The binder covered a patch of helices and loops on a bacterial IraD/Gp25-like domain-containing protein. Isoleucine, phenylalanine and methionine side chains offered hydrophobic footholds there, interspersed with arginines, which can both pair with acids and support packing along their long side chains.

Target sequence: MSGNESFLGTGFSFPISVDNTGNIAQSRYENSIADSIHIILSTSRGERVMRPDFGCNLNDLVFAPNNARTLALAKHYVEEALTRWEHRIVLQDVSVQSDPDRENQINVKIRYLVRSVNTYFNMVYPFYLERGELDTQSQLG

Starting binder, a minibinder of 92 residues: SKEVEKTLEEFEKKFKKTDSIKEKAIIAKDLAKKFSNKLKGKNKKYLEILFRPTQELLELSEKTEDKEELEIIFATIESFFDMIVAIIEKSQ

Co-folded model of the target and the binder:
Amino acid sequence: MSGNESFLGTGFSFPISVDNTGNIAQSRYENSIADSIHIILSTSRGERVMRPDFGCNLNDLVFAPNNARTLALAKHYVEEALTRWEHRIVLQDVSVQSDPDRENQINVKIRYLVRSVNTYFNMVYPFYLERGELDTQSQLG
Amino acid sequence: SKEVEKTLEEFEKKFKKTDSIKEKAIIAKDLAKKFSNKLKGKNKKYLEILFRPTQELLELSEKTEDKEELEIIFATIESFFDMIVAIIEKSQ
């Protein structure tokens, strides 16, 4: 018997009022986590009066070359942002791969444990690097 | 817009002045609700998605005395407020 399957004690059960359709309520909770991850990763850090560092450094890699260093940085930035801002999960793994069909896209695969249900989930976050092709063409002119 | 930025600053000040999970949740929900009909597409969906879990987290906080659970709830509500602000700003 796992000794600590409710890391948060009894506080994170879904409400009884949704128990007749508990499958639906749990699905909404899991979707809310996935959408939270998207919001965190898609938000560039910028100056805010009250929260200047919210967001993810992943967005600093727009225009970076699609190489092993960029993939490693993307992994670290995603790990940092999700650990800092999404408290309902425990990150298990972040792996980053170049998209096989798009030279300026990387795919961030995220495996995480949802604390309240002690269940693993996977999602893929595509990230678009944008290309430096315009700089090369301006030199050819 | 300047009016949206002024509204966000007012909500941010109210949010920071309290350490109450209940008050923070209400402030976050009020902000999401104020803008939910003004946004479209995924941004509207994201505000709607954040509204319900914020209420659920408040209700859970009233059922538990576990300090670690309360800390996670508090931090999640703070992150939700920041996400709501970011969604509204990005929609401008």
């Amino acid at each position: 018997m796992s000794g600590n399957e409710s890391f948060l004690g009894t506080g994170f059960s879904f409400p009884i009022s949704v128990d007749n359709t508990g499958n639906i309520a749990q699905s909404r909770y899991e979707n809310s986590i996935a959408d939270s991850i998207h919001i965190i990763l898609s938000t560039s850090r910028g100056e805010r009066v009250m929260r200047p560092d919210f967001g993810c450094n992943l967005n600093d890699l727009v225009f970076a070359p699609n190489n092993a260093r960029t993939l490693a940085l993307a992994k670290h930035y995603v790990e940092e942002a999700l650990t800092r801002w999404e408290h309902r999960i425990v990150l298990q793994d972040v792996s980053v791969q170049s998209d096989p069909d798009r030279e300026n896209q990387i795919n961030v695969k995220i495996r995480y444990l949802v604390r309240s249900v002690n269940t693993y989930f996977n999602m893929v976050y595509p990230f678009y690097l944008e290309r430096g092709e315009l700089d090369t063409q301006s030199q050819l002119g | 817009s300047k009016e949206v930025e002024k509204t966000l600053e007012e909500f941010e000040k109210k949010f920071k002045k309290t350490d109450s999970i209940k008050e923070k949740a209400i402030i976050a929900k009020d902000l999401a609700k104020k803008f939910s009909n003004k946004l479209k597409g995924k941004n509207k969906k994201y505000l709607e998605i954040l509204f319900r879990p914020t209420q659920e987290l408040l209700e859970l906080s009233e059922k538990t005395e576990d300090k670690e659970e309360l800390e996670i709830i508090f931090a999640t509500i703070e992150s939700f407020f920041d996400m709501i602000v970011a969604i509204i700003e990005k929609s401008q």

All interfaces were generated by a model, and the effects on binding were predicted from them rather than measured.

At the start, the binder made most of its contacts through helices 3 and 4. Its Tyr46, Leu50 and Met83 gathered around target Ile39, its Thr76 and Phe80 lay against target Arg88, and its Asp82 formed a salt bridge with target Arg51. Each round edited the reference, meaning the best binder so far, beginning with this design.

## Round 1: Glu9

Changing Glu9 to Arg left the predicted binding about the same, and the edit was not kept. Neither side chain made steady contact with the target from this helix 1 position, which may explain why reversing the charge was tolerated even though the pose shifted.

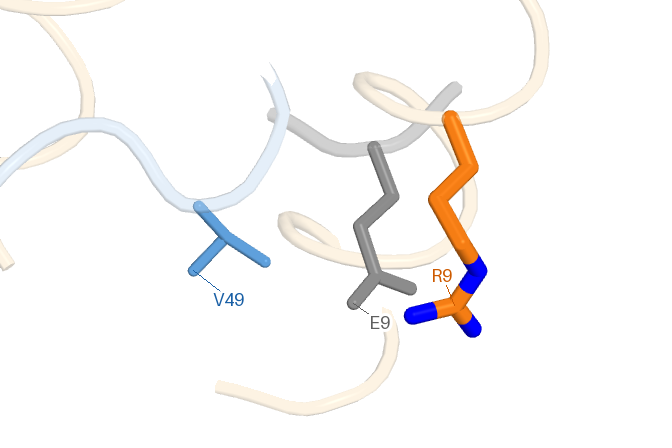
Glu9 to Arg is shown with target Val49, with the old side chain gray, the new one orange and the target blue. Here and below, any dashes link polar atoms that lie close in one sampled model; some don't hold up in repeat predictions, and the text doesn't count them.

## Round 2: Thr76

Thr76 to Val was expected to hurt badly and was dropped. Valine has nearly the shape of threonine and still rested on target Arg88, but the binder moved and its Ser79 lost a hydrogen bond to target His87. The threonine hydroxyl may help seat helix 4 on this polar patch.

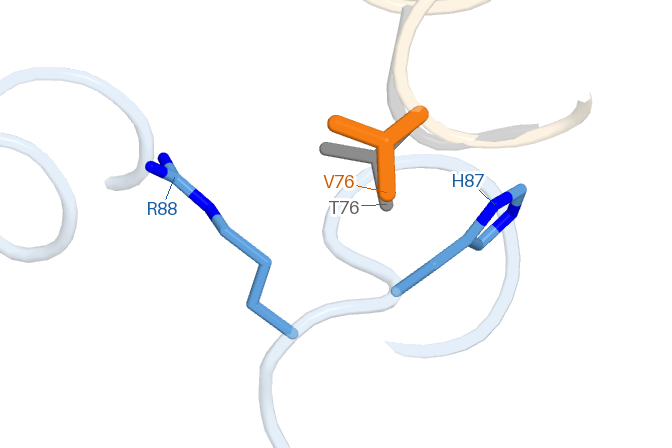
Thr76 to Val is shown beside target His87 and Arg88.

## Round 3: Ile72 and Thr76

With Ile72 to Asn and Thr76 to Lys, the design was much less likely to bind, by the model, and was discarded. It could not be placed reliably on the target. Ile72 had touched target Phe12, His87 and Arg115. Losing that hydrophobic side chain, or bringing a positive charge toward target Arg88, could each have been responsible.

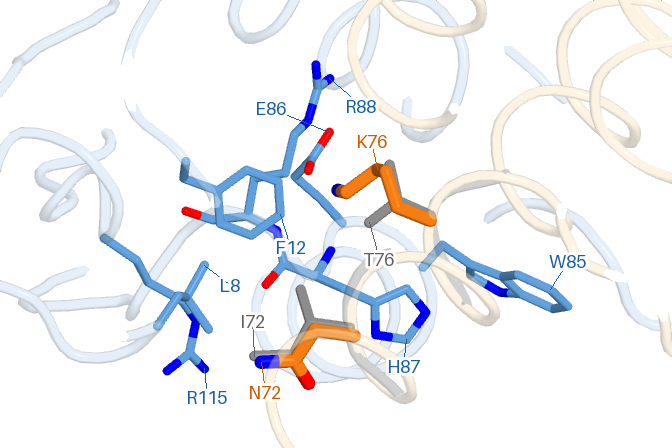
Ile72 to Asn and Thr76 to Lys are laid onto the reference pose, with target Phe12, His87, Arg88 and Arg115.

## Round 4: Leu60 and Asp82

Leu60 to Glu with Asp82 to Trp was predicted to hurt greatly, so the reference stood. The first edit put a charge where leucine had met target Phe12, and the second removed the acid paired with target Arg51. Both were plausible causes, but no dependable pose emerged to show the new contacts.

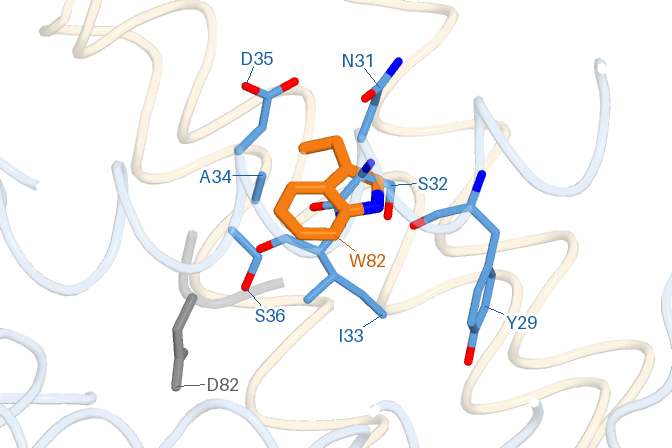
Asp82 to Trp is superimposed on the reference pose, with target Ser32, Asp35 and Ser36 among the residues drawn.

## Round 5: Lys16 and Ala75

Lys16 to Glu and Ala75 to Lys together were expected neither to help nor to hurt, and were not retained. Glu16 gained a salt bridge to target Arg51, while Lys75 lay on target His87 as alanine had. Binder Ser79 again lost its hydrogen bond to that histidine, so this loss alone probably did not explain round 2.

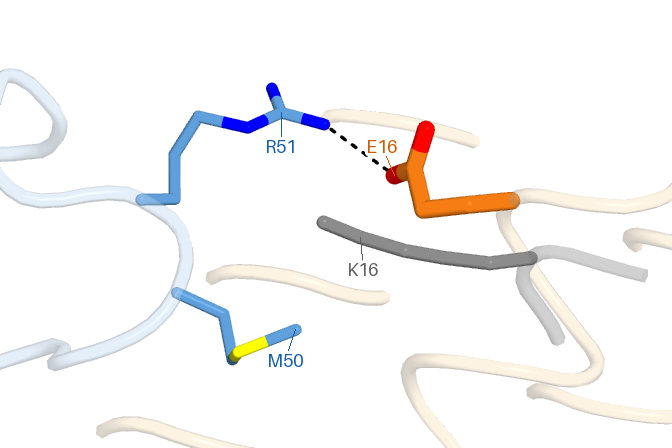
Lys16 to Glu appears with target Met50 and Arg51.

## Round 6: Lys29 and Asp66

Lys29 to Met and Asp66 to Val made the design more likely to bind, by the model, and it became the reference. Neither position, in helix 2 and a loop respectively, steadily touched the target before or after, so the effect was presumably indirect. In the shifted pose, binder Tyr46 gained a hydrogen bond to target Ser42 and binder Glu56 a salt bridge to target Arg28, while helix 4 gave up some packing.

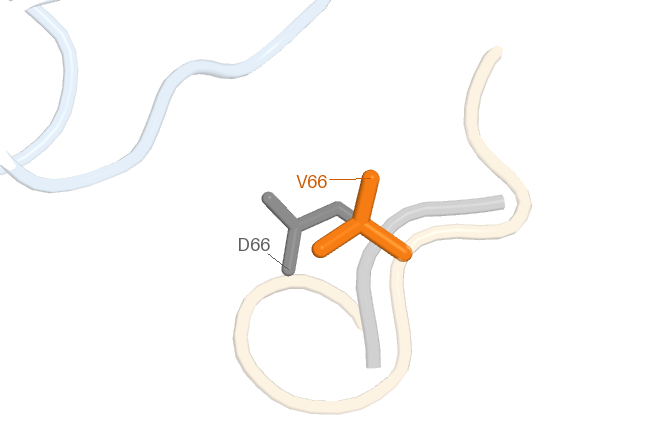
Asp66 to Val is shown with the old binder laid onto the new pose and no target residue near enough to draw.

## Round 7: Tyr46 and Lys63

A large predicted loss followed Tyr46 to Phe with Lys63 to Glu, and neither was kept. The model found no convincing placement. Phenylalanine retains the ring that had rested on target Ile39 but lacks the hydroxyl for bonding to target Ser42. That made it the likelier cause, since Lys63 had no lasting contact, although the charge reversal could also have mattered.

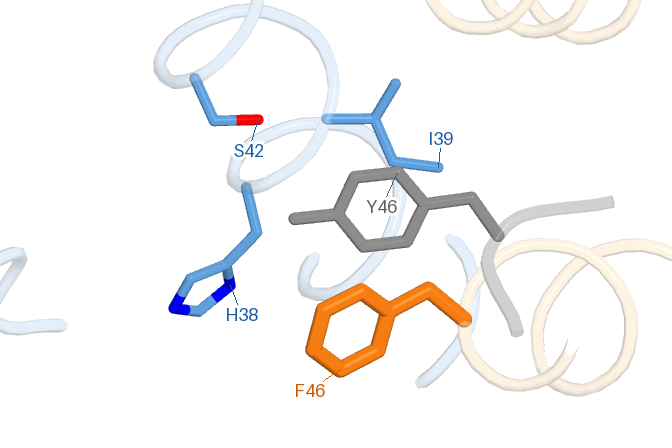
Tyr46 to Phe is laid onto the reference pose near target His38, Ile39 and Ser42.

## Round 8: Asp82 and Glu89

Asp82 to Gln and Glu89 to Trp were expected to hurt severely as a pair and were rejected. These helix 4 acids had formed salt bridges with target Arg51 and Arg48, respectively, and without them the pose was uncertain. Lost charge pairing was a reasonable explanation, though the bulk of tryptophan may have contributed.

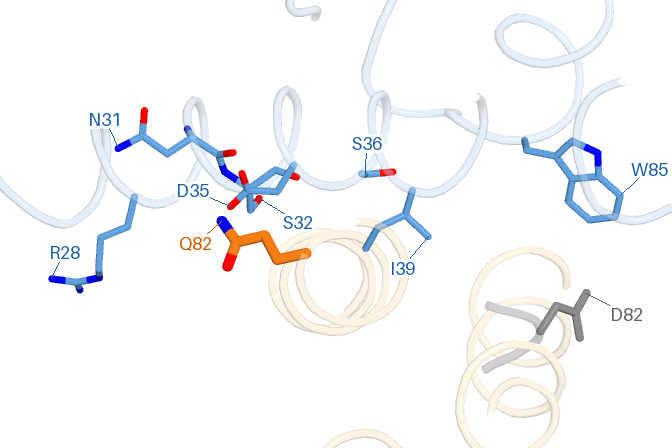
Asp82 to Gln is overlaid on the reference pose, with target residues including Ser32, Asp35, Ser36 and Trp85.

## Round 9: Glu65

After Glu65 to Lys, the design was about as likely to bind as before, by the model, and the reference was unchanged. This loop position held no steady contact with either charge. The pose shifted and binder Glu89 gained a salt bridge to target Arg51, with no evident net benefit.

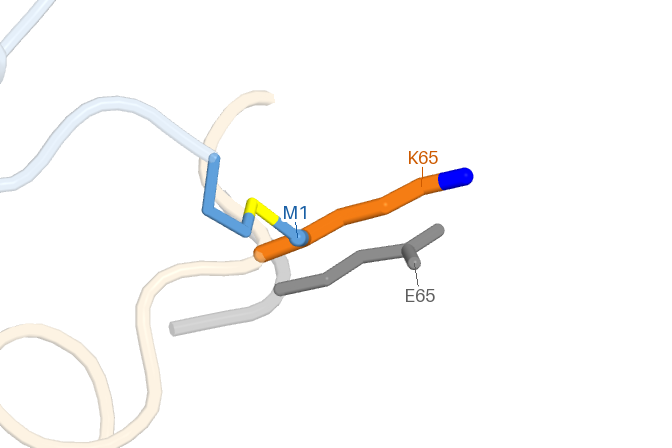
Glu65 to Lys is shown with target Met1, with the old binder laid onto the new pose.

## Round 10: Glu68 and Glu69

Glu68 to Met with Glu69 to Lys was expected to do considerable harm and was set aside. Neither glutamate, early in helix 4, had steadily engaged the target. In the altered pose Met68 reached target Arg88 and Lys69 remained free, so the contacts did not explain the loss.

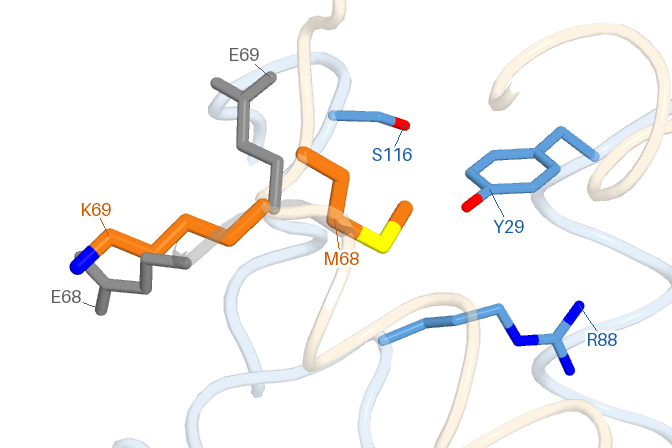
Glu68 to Met and Glu69 to Lys appear with target Tyr29, Arg88 and Ser116, with the old binder laid onto the new pose.

## Round 11: Glu5 and Lys90

Glu5 to Leu and Lys90 to Gln together were expected to help, and both were carried forward. Leu5 brushed target Met50, which glutamate had not, and Gln90 stayed as peripheral as the lysine had been. Elsewhere, binder Glu9 and Val85 closed in on target Met50, and binder Ala86 met target Arg48. Better enclosure of the methionine may have been the benefit, though neither edit was tested alone.

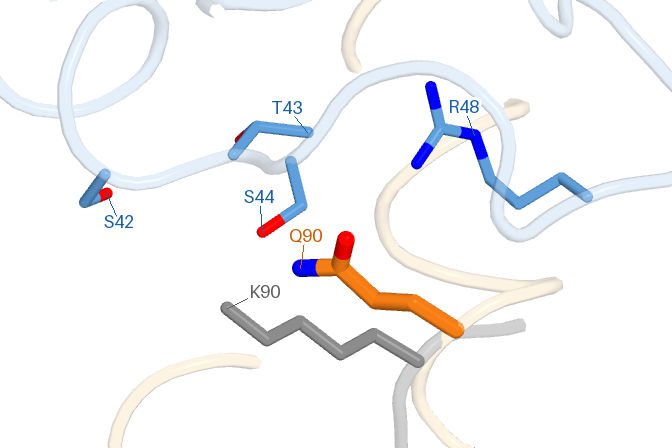
Lys90 to Gln is shown with target Ser42, Thr43, Ser44 and Arg48.

## Round 12: Glu69 and Glu89

Glu69 to Pro with Glu89 to Ser left the design far less likely to bind, by the model, and both were dropped. Glu89 had lain along the target loop from Arg48 to Met50, hydrogen bonding to the backbone of its Val49 and Met50. The shorter serine only grazed target Arg48, and the pose moved. Proline made no steady contact but may have disturbed the start of helix 4.

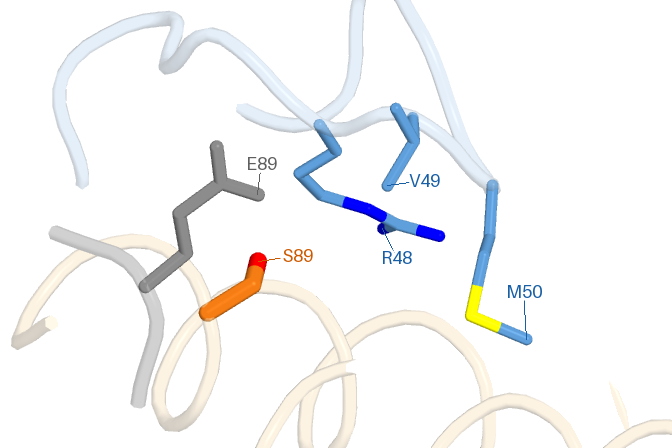
Glu89 to Ser is shown against target Arg48, Val49 and Met50.

## Round 13: Glu69

On its own, Glu69 to Leu was predicted to hurt greatly and was not kept. Leucine just reached target Ser116, while the binder shifted, its Leu8 and Val85 leaving target Met50 and its Glu12 losing a salt bridge to target Arg51. Every variant lacking Glu69 had fared poorly, suggesting that its charge helped orient the binder even without a steady partner.

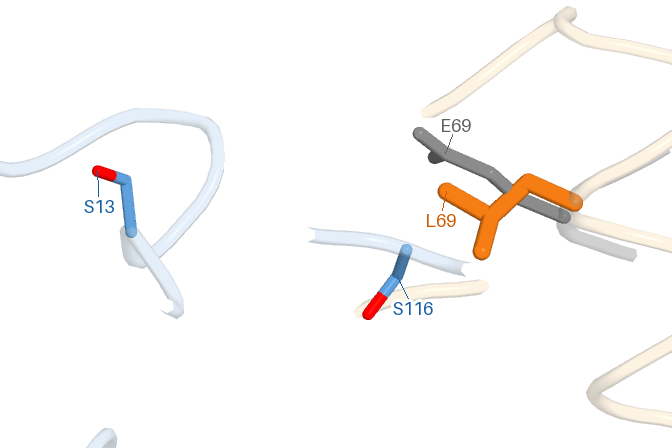
Glu69 to Leu appears with target Ser13 and Ser116.

## Round 14: Ile72 and Phe80

The model judged binding much less likely with Ile72 to Asn and Phe80 to His, and the reference stayed. Both original side chains had pressed on target Arg88, and Ile72 on target Arg115 as well. Their more polar replacements made only glancing contact, which suggested that these arginines were better served by hydrophobic packing here.

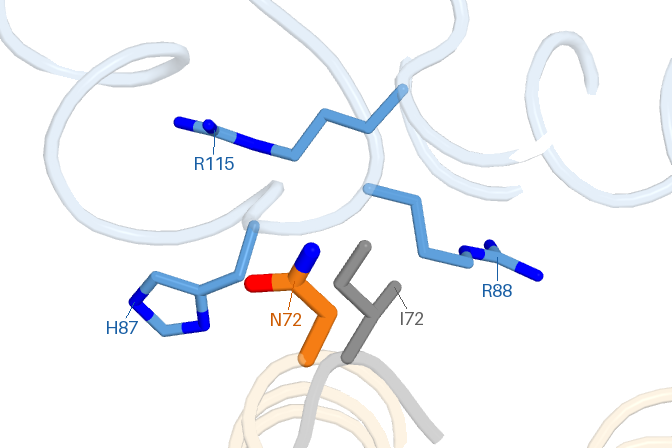
Ile72 to Asn is shown with target His87, Arg88 and Arg115.

## Round 15: Glu56

Glu56 to Lys was expected to hurt substantially and was discarded. The salt bridge from helix 3 to target Arg28 disappeared, and lysine merely skimmed target Tyr29. Beyond removing an attraction, the edit probably introduced repulsion from the arginine.

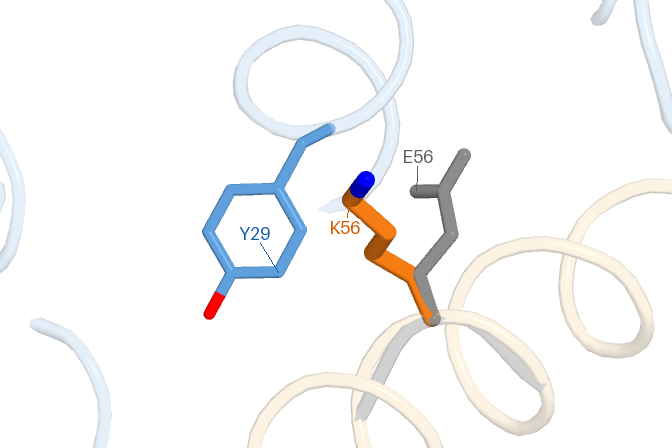
Glu56 to Lys is shown with target Tyr29, with the old binder laid onto the new pose.

## Round 16: Met83 and Gln90

Met83 to Tyr with Gln90 to Asn made binding far less likely, by the model, and the pair was rejected. No trustworthy pose was found. Met83 had nestled among target Ile39, Ile40 and Phe54, where a rigid ring bearing a hydroxyl might fit poorly. Gln90 had hardly touched the target, making its shortening the weaker suspect.

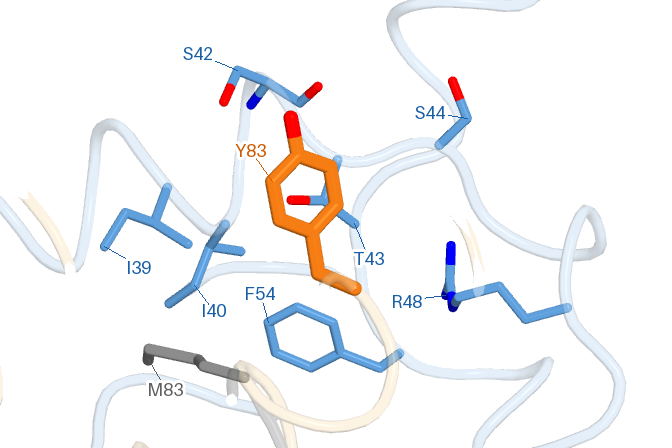
Met83 to Tyr is laid onto the reference pose among target Ile39, Ile40, Thr43 and Phe54.

## Round 17: Pro53

Pro53 to Gly was expected to help, and this design became the reference. Proline had rested on target Ser32, which glycine scarcely reached. Binder Ile73 gained contact with target Phe12, and binder Arg52 no longer sat close to the like charge of target Arg28. Relief of that repulsion, or of proline strain in helix 3, may have outweighed the loss of the Glu56 salt bridge and of the contact between binder Met83 and target Ile39.

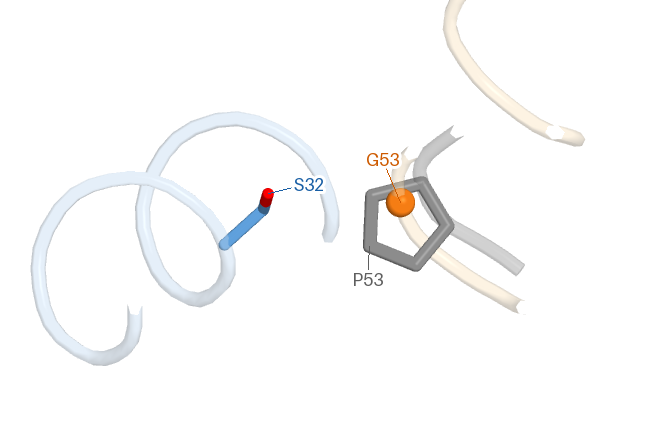
Pro53 to Gly is shown beside target Ser32.

## Round 18: Leu60 and Thr76

Leu60 to Tyr with Thr76 to Ile was expected to hurt heavily and was not adopted. The variant could not be positioned with confidence. Tyrosine may have crowded the space where leucine met target Phe14 and Tyr29, while isoleucine, like the earlier valine and lysine, removed the hydroxyl near target Arg88.

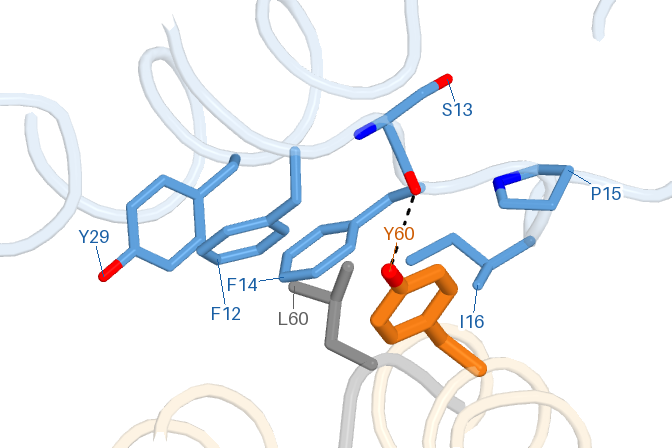
Leu60 to Tyr appears with target Phe12, Phe14 and Tyr29.

## What the target wants from a binder

The best design came from round 17 and was far more likely to bind than the start, by the model. It carried Glu5 to Leu, Lys29 to Met, Pro53 to Gly, Asp66 to Val and Lys90 to Gln.

Final sequence: SKEVLKTLEEFEKKFKKTDSIKEKAIIAMDLAKKFSNKLKGKNKKYLEILFRGTQELLELSEKTEVKEELEIIFATIESFFDMIVAIIEQSQ

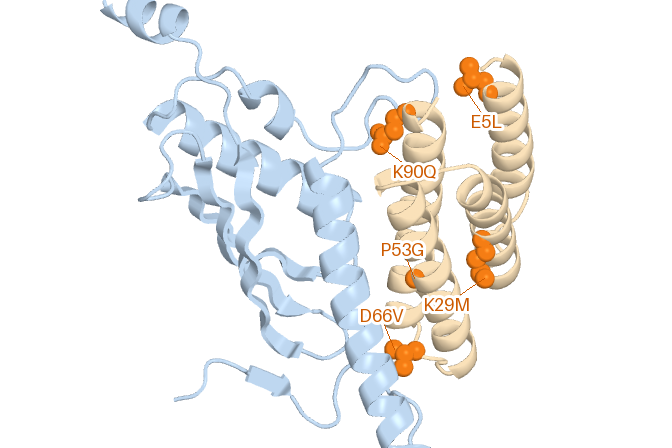
The final complex is shown with the target pale blue, the binder pale orange and the side chains that differ from the start as orange spheres.

The predictions favored keeping the hydrophobic face of binder helices 3 and 4: Met83 against target Ile40 and Phe54, Leu60 against target Phe14 and Tyr29, and Ile72 and Phe80 along target Arg88. They also favored hydroxyl groups at binder Tyr46 and Thr76, and acids at binder positions 56, 69, 82 and 89. Of these, Asp82 paired with target Arg51, while Glu69 and Glu89 bonded to the backbone of target loops in the final complex. Single edits supported Glu56, Glu69 and Thr76, whereas the other preferences were inferred from paired edits.

The changes to avoid, by the model, were positive charge facing the target's arginines, loss of those acids or hydroxyls, and bulkier or more polar residues in the packed core. The predicted gains came from replacing the proline within helix 3 by glycine and from edits at or beyond the rim, with the central side chains left intact.